A nanobody at the helices and loops of a Cas6 domain

A lysine stands out at this site, its long hydrocarbon stem and charged tip extending from a loop beside helices rich in aliphatic and aromatic side chains. It belongs to the target, a CRISPR-associated protein Cas6 C-terminal domain-containing protein from Bacillota. All structures and changes in binding described here are computed, not measured.

The target sequence is: MLKIKTVKYKIRFLEDVVFKDEPEIAFLKAIYKRLKNILCINKNSRCSDCTYSGKCLYNYMSAGDFEFIENMPVIINKPLLSGRNKKSGDVIDLKFTFLGDAAVHIDFLNYAVKEFETRGLFGEKYRFFIESRTDNEIEDKKDNSNVSSIKILTPIDRCENIFKIEKEKIDNLNKLYRITDKPIDLITEPYEFDAVRFKMQKPLYIGNKKLIRKGYVGTIKFREPIVNNNLLKIINLIGAGKFYAIGGGCIEI

The starting binder, a nanobody of 124 residues, is: QVQLVESGGGMVQPGGSLRLSCAASGFTINNYFMSWVRRAPGKGPEWVSTILPRSDFASYADSVKGRFTISRDNAKNTLYLQMNSLKPEDTALYYCTASKYLPPGPFGLDYDYWGQGTQVTVSS

Here is the predicted structure of the unmutated complex.
Amino acid sequence: MLKIKTVKYKIRFLEDVVFKDEPEIAFLKAIYKRLKNILCINKNSRCSDCTYSGKCLYNYMSAGDFEFIENMPVIINKPLLSGRNKKSGDVIDLKFTFLGDAAVHIDFLNYAVKEFETRGLFGEKYRFFIESRTDNEIEDKKDNSNVSSIKILTPIDRCENIFKIEKEKIDNLNKLYRITDKPIDLITEPYEFDAVRFKMQKPLYIGNKKLIRKGYVGTIKFREPIVNNNLLKIINLIGAGKFYAIGGGCIEI
Amino acid sequence: QVQLVESGGGMVQPGGSLRLSCAASGFTINNYFMSWVRRAPGKGPEWVSTILPRSDFASYADSVKGRFTISRDNAKNTLYLQMNSLKPEDTALYYCTASKYLPPGPFGLDYDYWGQGTQVTVSS
Repeated sequence: MLKIKTVKYKIRFLEDVVFKDEPEIAFLKAIYKRLKNILCINKNSRCSDCTYSGKCLYNYMSAGDFEFIENMPVIINKPLLSGRNKKSGDVIDLKFTFLGDAAVHIDFLNYAVKEFETRGLFGEKYRFFIESRTDNEIEDKKDNSNVSSIKILTPIDRCENIFKIEKEKIDNLNKLYRITDKPIDLITEPYEFDAVRFKMQKPLYIGNKKLIRKGYVGTIKFREPIVNNNLLKIINLIGAGKFYAIGGGCIEI
Repeated sequence: QVQLVESGGGMVQPGGSLRLSCAASGFTINNYFMSWVRRAPGKGPEWVSTILPRSDFASYADSVKGRFTISRDNAKNTLYLQMNSLKPEDTALYYCTASKYLPPGPFGLDYDYWGQGTQVTVSS
């Protein structure tokens, strides 16, 4: 059984707004700022330096106030490019994916989004309403489809040894969050990656971290098709690469 | 001295309602993760619900979601659990708990403070 839950909000804006970050990232940051205000008892310390870090829900949900973004248990799914200028009546999708044990806390995210619906995202500004909410739990079922290629739609940080690196990442996330009780299969099938470099124009400032989002997009083609591989299923759900939690490594099979 | 005292348990028919109370002393409940945990006969403890400090943010076990509501009254320093549409499988000893740092959840029951519990029995 894969322990992965998703929640998607269809957000409709009630006024013209201009976001400093991509809108989906702005919502993520606002939610985490609110959660930090509620949960953090030692606000002047970095999570990595905090004596309470091992017992702190904020540290858990934010992977050290984004210091360890490769360990995030919550993923925001977003398109590669998301327009910052929104007009009244414009719609965006806010989709969050929760890994393993962290999924028990999905309700806290929902409360934050509902609170912002009543008050605006930024202090009576950036007014919106939730047009719909869709929740999914992921079924772990066998898939006998042949996979001959994968498209990497948003950047991954490496173009070599991709599946070895992904297995190490997923094994670590599974140790942290208990996503599945099954071993994660390594993909050993030879492949070619027709990689193109991509770099986001602006750095992202999140937590205490400046992130330069760059890497590779393109098509991976397997020499022979692969079937029923649980590593591939997981990266299809959560994203590949280091920046999966903020929309990196989105794939299409 | 920290103390949690539950009350409001009793016998009720299926489909009935009860409201549990947990009076706290020795600390301010608004600063703590406050939770309800239940123990059915012959079973281990099961997390029921948690409310976050300094907010109305709450979470529920799937088995009670939509039927139970956790709340607190900061002026009375009291935690509540409103239980509606009660089922025989809700029969258990219900504990009020407090934790300063990490909320209790289905995977962790190492709470700082526990009450003595109040019995809820749902039978026809």

Numbering runs sequentially along each chain, without an antibody scheme. Each variant carries mutations in the binder and is compared with its parent, the best design so far.

The first variant changes arginine 54 to threonine in CDR2 and tyrosine 101 to phenylalanine in CDR3. Arg54 hydrogen-bonds to the backbone of target Ile38, while Tyr101 rests against target Ile41, Tyr52 and Lys55. The binder bearing both mutations is predicted to stick less well than the parent. Phe101 keeps the same neighbours, but Thr54 finds no lasting partner and the binder shifts. The lost hydrogen bond is a plausible cause, though the two effects cannot be separated.

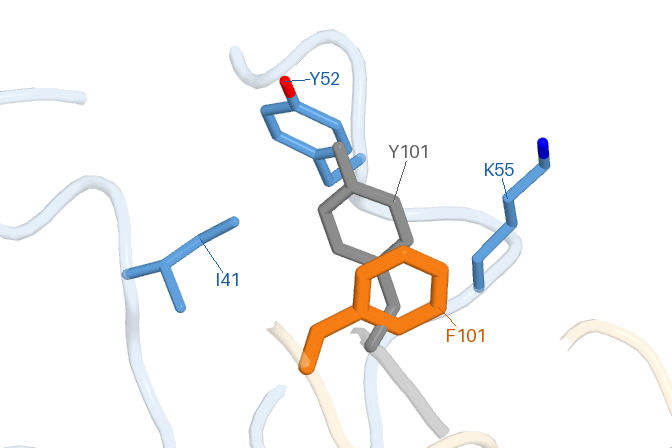
Tyrosine 101 to phenylalanine, with the old side chain gray, the new one orange, and target Ile41, Tyr52 and Lys55 blue. Here and below, any dashes link polar atoms that lie close in one sampled model; the description keeps to bonds found in a majority of the models.

Changing tyrosine 101 to valine removes the ring that lies against target Ile41, Tyr52 and Lys55. Relative to the parent, predicted binding improves greatly, and Val101 is carried forward. Valine meets target Ile41, Tyr52 and Cys56, and the binder resettles, losing the Arg54 bond. The backbones of binder Leu102 and Tyr60 now hydrogen-bond to target Leu57 and Asp107, respectively. A compact nonpolar side chain probably lets CDR3 fit more closely against the target loop.

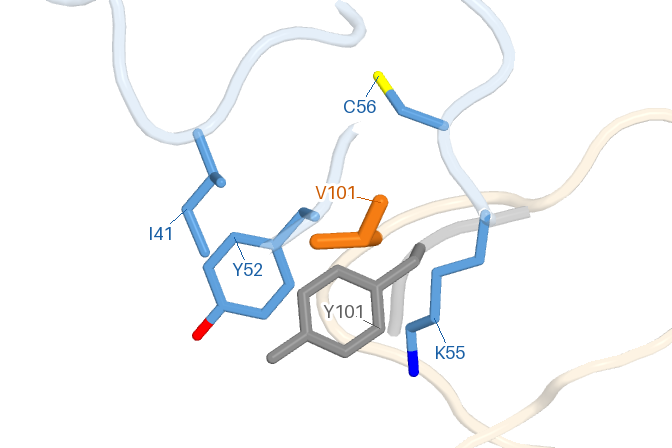
Tyrosine 101 to valine, with target Ile41, Tyr52, Lys55 and Cys56.

In CDR2, phenylalanine 57 to tyrosine adds a hydroxyl to a ring touching target Asp107, Phe108 and Tyr111. In this model, the mutation appears to leave the binder much worse at binding. Tyr57 hydrogen-bonds to the backbone of target Asp107 but loses Phe108, suggesting that the polar bond is poor compensation for aromatic contact.

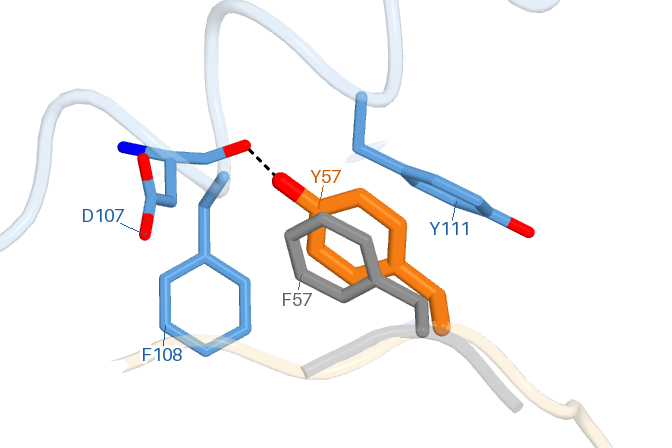
Phenylalanine 57 to tyrosine, with target Asp107, Phe108 and Tyr111.

Valine 101 to aspartate puts a charge where the parent meets target Ile41, Tyr52 and Cys56. This is likely a major setback. Aspartate touches only target Lys55, and the binder moves, breaking the backbone bond between its Leu102 and target Leu57. Small size alone seems insufficient, presumably because a carboxylate is costly to bury among nonpolar groups.

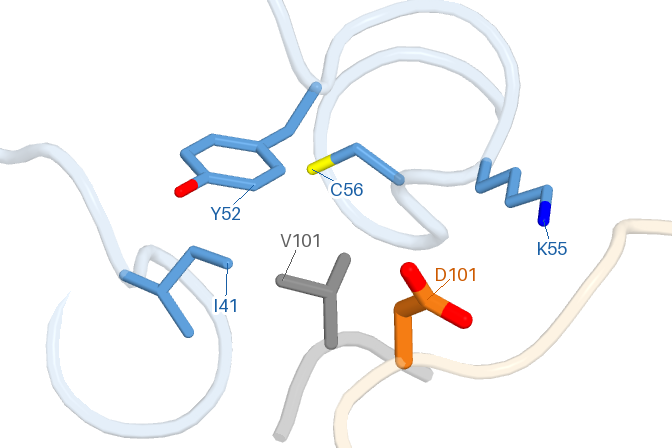
Valine 101 to aspartate, with target Ile41, Tyr52, Lys55 and Cys56.

Proline 103 to histidine replaces a CDR3 residue that only grazes target Lys55 and Leu57. The result is expected to be a far poorer binder than the parent. Histidine lies against Lys55, but binder Val101, Gly105 and Pro106 lose contacts with target Cys56, His105 and Asp101, respectively. The polar ring may unsettle the surrounding loop.

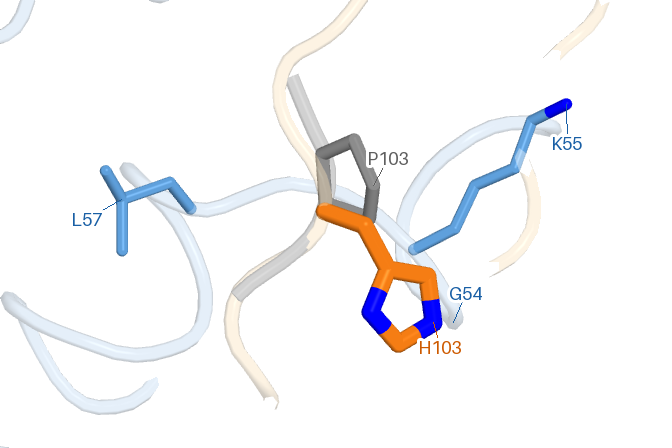
Proline 103 to histidine, with target Gly54, Lys55 and Leu57.

The next variant pairs valine 101 to isoleucine with proline 103 to alanine. The valine contacts target Ile41, Tyr52 and Cys56, and the proline brushes Lys55 and Leu57. This binder is computed to bind more weakly than the parent. Both new residues keep those neighbours, so local contacts do not explain the result. Farther away, binder Phe57, Ser59 and Tyr60 lose contacts with target Asp107, which may contribute.

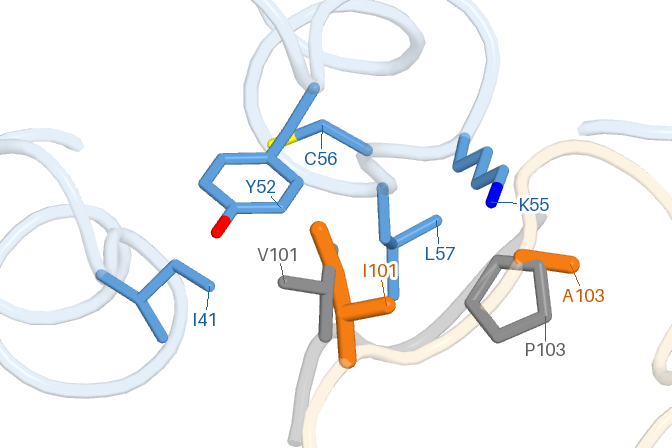
Valine 101 to isoleucine and proline 103 to alanine, with target Ile41, Tyr52, Lys55, Cys56 and Leu57.

Aspartate 110 to alanine neutralizes a CDR3 residue lying against target Lys55. The binder bearing it is predicted to hold the target less well than the parent. Alanine still touches the lysine, so the cost probably lies in lost charge attraction.

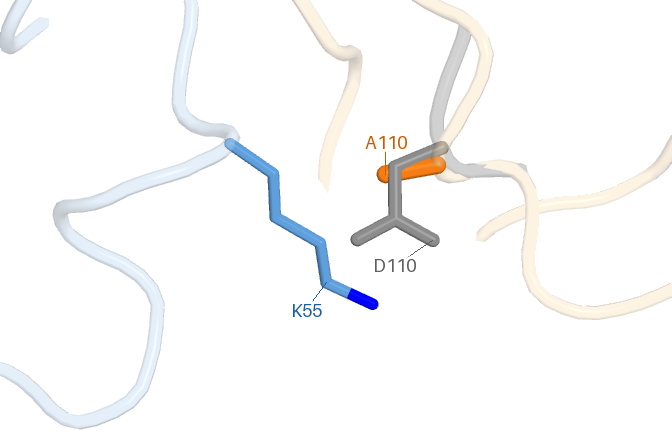
Aspartate 110 to alanine, with target Lys55.

Glycine 105 to glutamine adds a side chain where the CDR3 backbone hydrogen-bonds to target His105. Predicted binding stays about the same, and the parent keeps its glycine. Glutamine preserves the bond and leans on target Val104 and His105. There seems to be room here, but little reward for filling it this way.

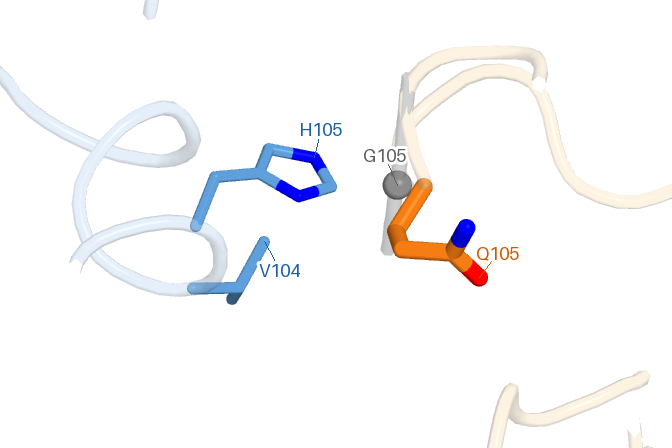
Glycine 105 to glutamine, with target Val104 and His105.

Proline 104 to isoleucine comes together with glycine 105 to asparagine. The proline sits against target Leu57 and Tyr60, beside the glycine's bond to target His105. In this model, the pair appears to weaken binding greatly. Ile104 contacts target Lys55, Cys56 and Tyr60 and takes over the backbone bond to His105, but leaves Leu57, while binder Asn105 has no stable contact. Replacing both proline and glycine may alter the turn of the loop.

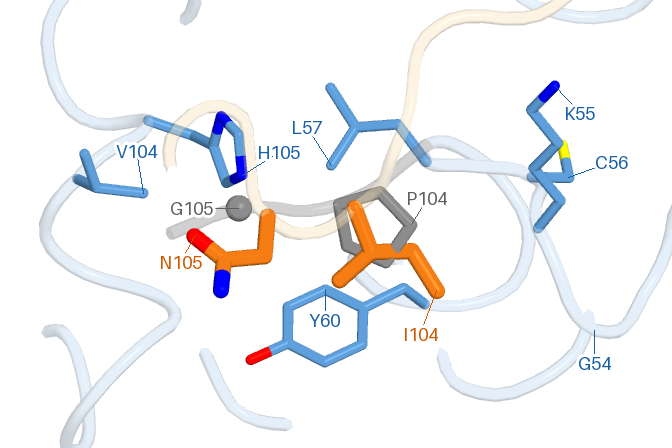
Proline 104 to isoleucine and glycine 105 to asparagine, with target Lys55, Cys56, Leu57, Tyr60 and His105.

Another variant combines valine 101 to tyrosine with aspartate 110 to proline. The valine touches target Ile41, Tyr52 and Cys56, and the aspartate touches Lys55. The combination is likely a severe setback. Tyrosine trades target Cys56 for Lys55, and proline makes no lasting contact. Both may contribute, given the earlier results at these positions.

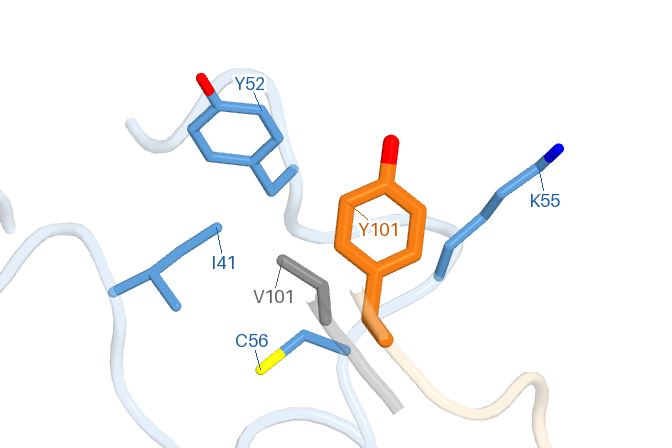
Valine 101 to tyrosine, with target Ile41, Tyr52, Lys55 and Cys56.

Aspartate 112 to glycine changes the CDR3 residue that forms a salt bridge with target Lys55. The prediction is a poorer binder than the parent. Glycine does not engage the target, and the binder shifts, giving up contacts with target Asp107 while gaining others at Ile38 and Leu39. The salt bridge probably helps to set the binder's orientation.

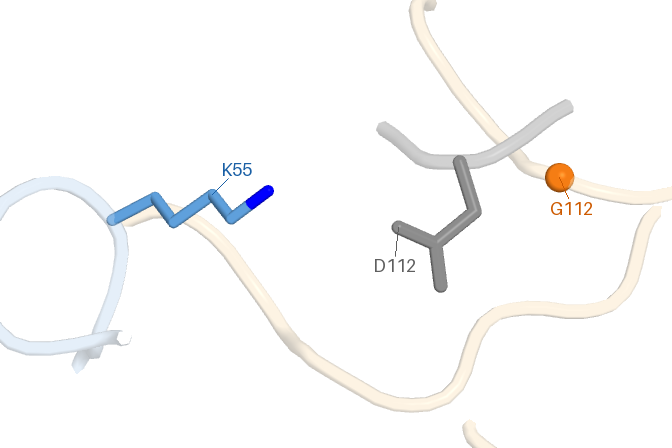
Aspartate 112 to glycine, with target Lys55.

Serine 59 to asparagine enlarges a CDR2 residue that hydrogen-bonds to target Asp107 and touches Phe108. This binder is computed to bind far more weakly than the parent. Asparagine stays against Phe108 but bonds instead to the backbone of target Val104, and binder Tyr60 also loses its bond to Asp107. The longer amide seems to fit this polar network badly.

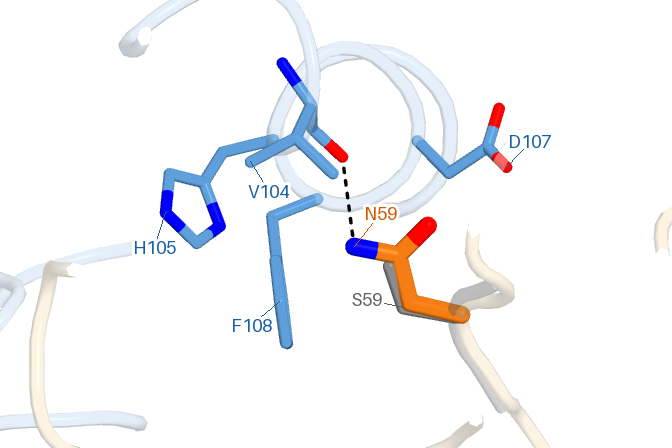
Serine 59 to asparagine, with target Val104, His105, Asp107 and Phe108.

Serine 55 to isoleucine, in CDR2, is paired with proline 103 to isoleucine. The serine only skims target Tyr111, as the proline does Lys55 and Leu57. The binder bearing both is predicted to stick far better than the parent, and both are carried forward. Ile55 lies against target Ile38 and Tyr111, while Ile103 reaches target Lys55, Cys56, Leu57 and Tyr60. As the binder repositions, the backbones of its Leu102 and Ile103 hydrogen-bond to that of target Lys55. Binder Arg54 regains its bond to target Ile38, and Ser59 releases target Asp107. Added nonpolar surface and a backbone NH, which proline lacks, may both help, but neither mutation can be credited alone.

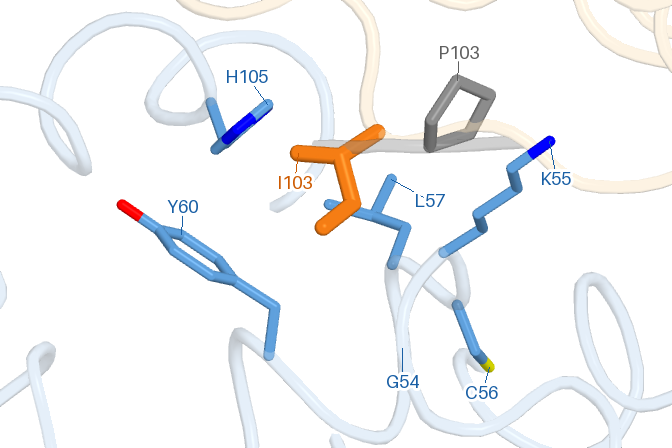
Proline 103 to isoleucine, with target Lys55, Cys56, Leu57 and Tyr60.

On this new parent, glycine 105 to glutamate accompanies phenylalanine 107 to isoleucine in CDR3. The glycine now just brushes target Val104, while the phenylalanine contacts target Asp101, Val104 and Arg178. Relative to the parent, predicted binding deteriorates sharply. Both new residues make only glancing contact, and the binder shifts, losing its backbone bonds to target Lys55. The missing ring, a negative charge near target Asp101, or both could be responsible.

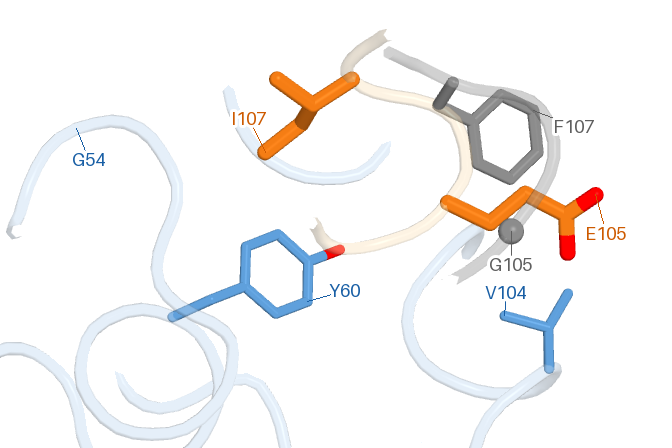
Glycine 105 to glutamate and phenylalanine 107 to isoleucine, with the parent laid onto the new pose beside target Gly54, Tyr60 and Val104.

Proline 104 to methionine replaces a rigid residue resting on target Leu57. In this model, the mutation appears to leave the binder much worse at binding. Methionine keeps Leu57 and adds target Tyr60, but binder Ile103 loses its own contact with Leu57. Proline may matter mainly for shaping the loop, consistent with the earlier variant that replaces it.

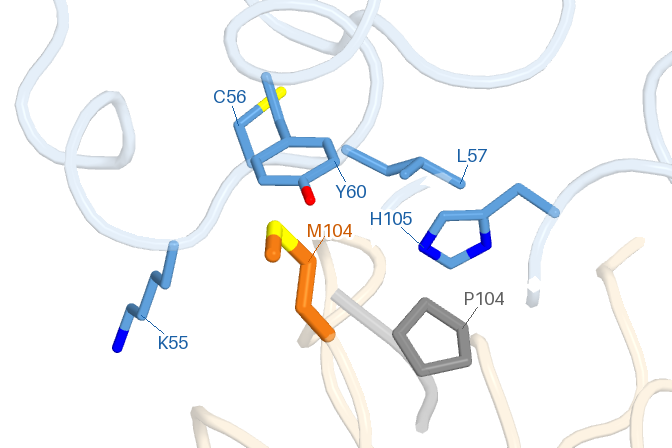
Proline 104 to methionine, with target Lys55, Cys56, Leu57, Tyr60 and His105.

Valine 101 to tyrosine and isoleucine 103 to proline restore the starting CDR3. The valine touches target Ile41, Tyr52 and Lys55, and the isoleucine spans Lys55, Cys56, Leu57 and Tyr60. The pair is likely a large setback. Tyrosine keeps the valine's neighbours, but proline scarcely reaches target Lys55, and the backbone bonds to that lysine disappear. Their loss probably contributes, and binder Ile55 does not appear to compensate.

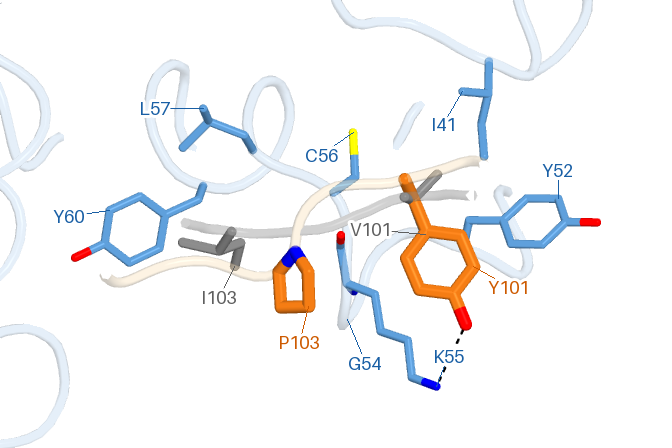
Valine 101 to tyrosine and isoleucine 103 to proline, with target Ile41, Tyr52, Lys55, Cys56, Leu57 and Tyr60.

The best design overall carries serine 55 to isoleucine, tyrosine 101 to valine and proline 103 to isoleucine. It is predicted to bind far better than the starting nanobody, and its interface is modelled with confidence.

Its sequence is: QVQLVESGGGMVQPGGSLRLSCAASGFTINNYFMSWVRRAPGKGPEWVSTILPRIDFASYADSVKGRFTISRDNAKNTLYLQMNSLKPEDTALYYCTASKVLIPGPFGLDYDYWGQGTQVTVSS

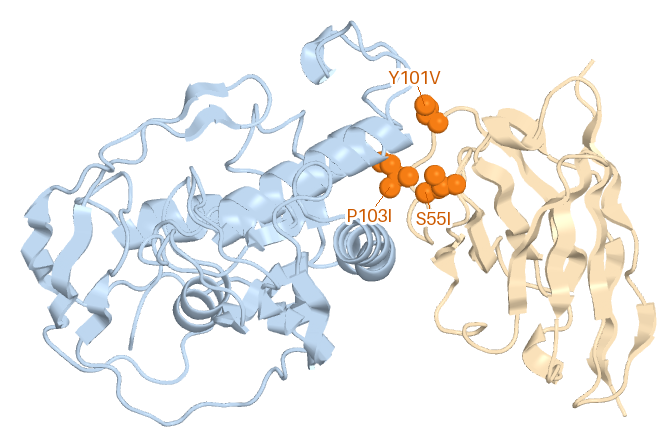
The whole final complex, with the target pale blue, the binder pale orange, and side chains that differ from the start as orange spheres.

The predictions favor a binder that engages target Lys55 and its loop through backbone pairing, nonpolar contact and charge. In CDR3, this means a compact valine at 101, a backbone free to hydrogen-bond at 102 and 103, proline at 104, and aspartates at 110 and 112. Isoleucines at binder positions 55 and 103 are favored as a pair. Against the target's helices, the preferred design sets Phe57 on target Phe108 and Tyr111, keeps Phe107 beside target Val104, and bonds Arg54 to the backbone of target Ile38.

The predictions argue against tyrosine or aspartate at binder position 101, histidine at 103, tyrosine at 57, asparagine at 59, and the loss of Pro104 or either aspartate near the lysine. In these models, an added contact is worth little if it dislodges the residues around it.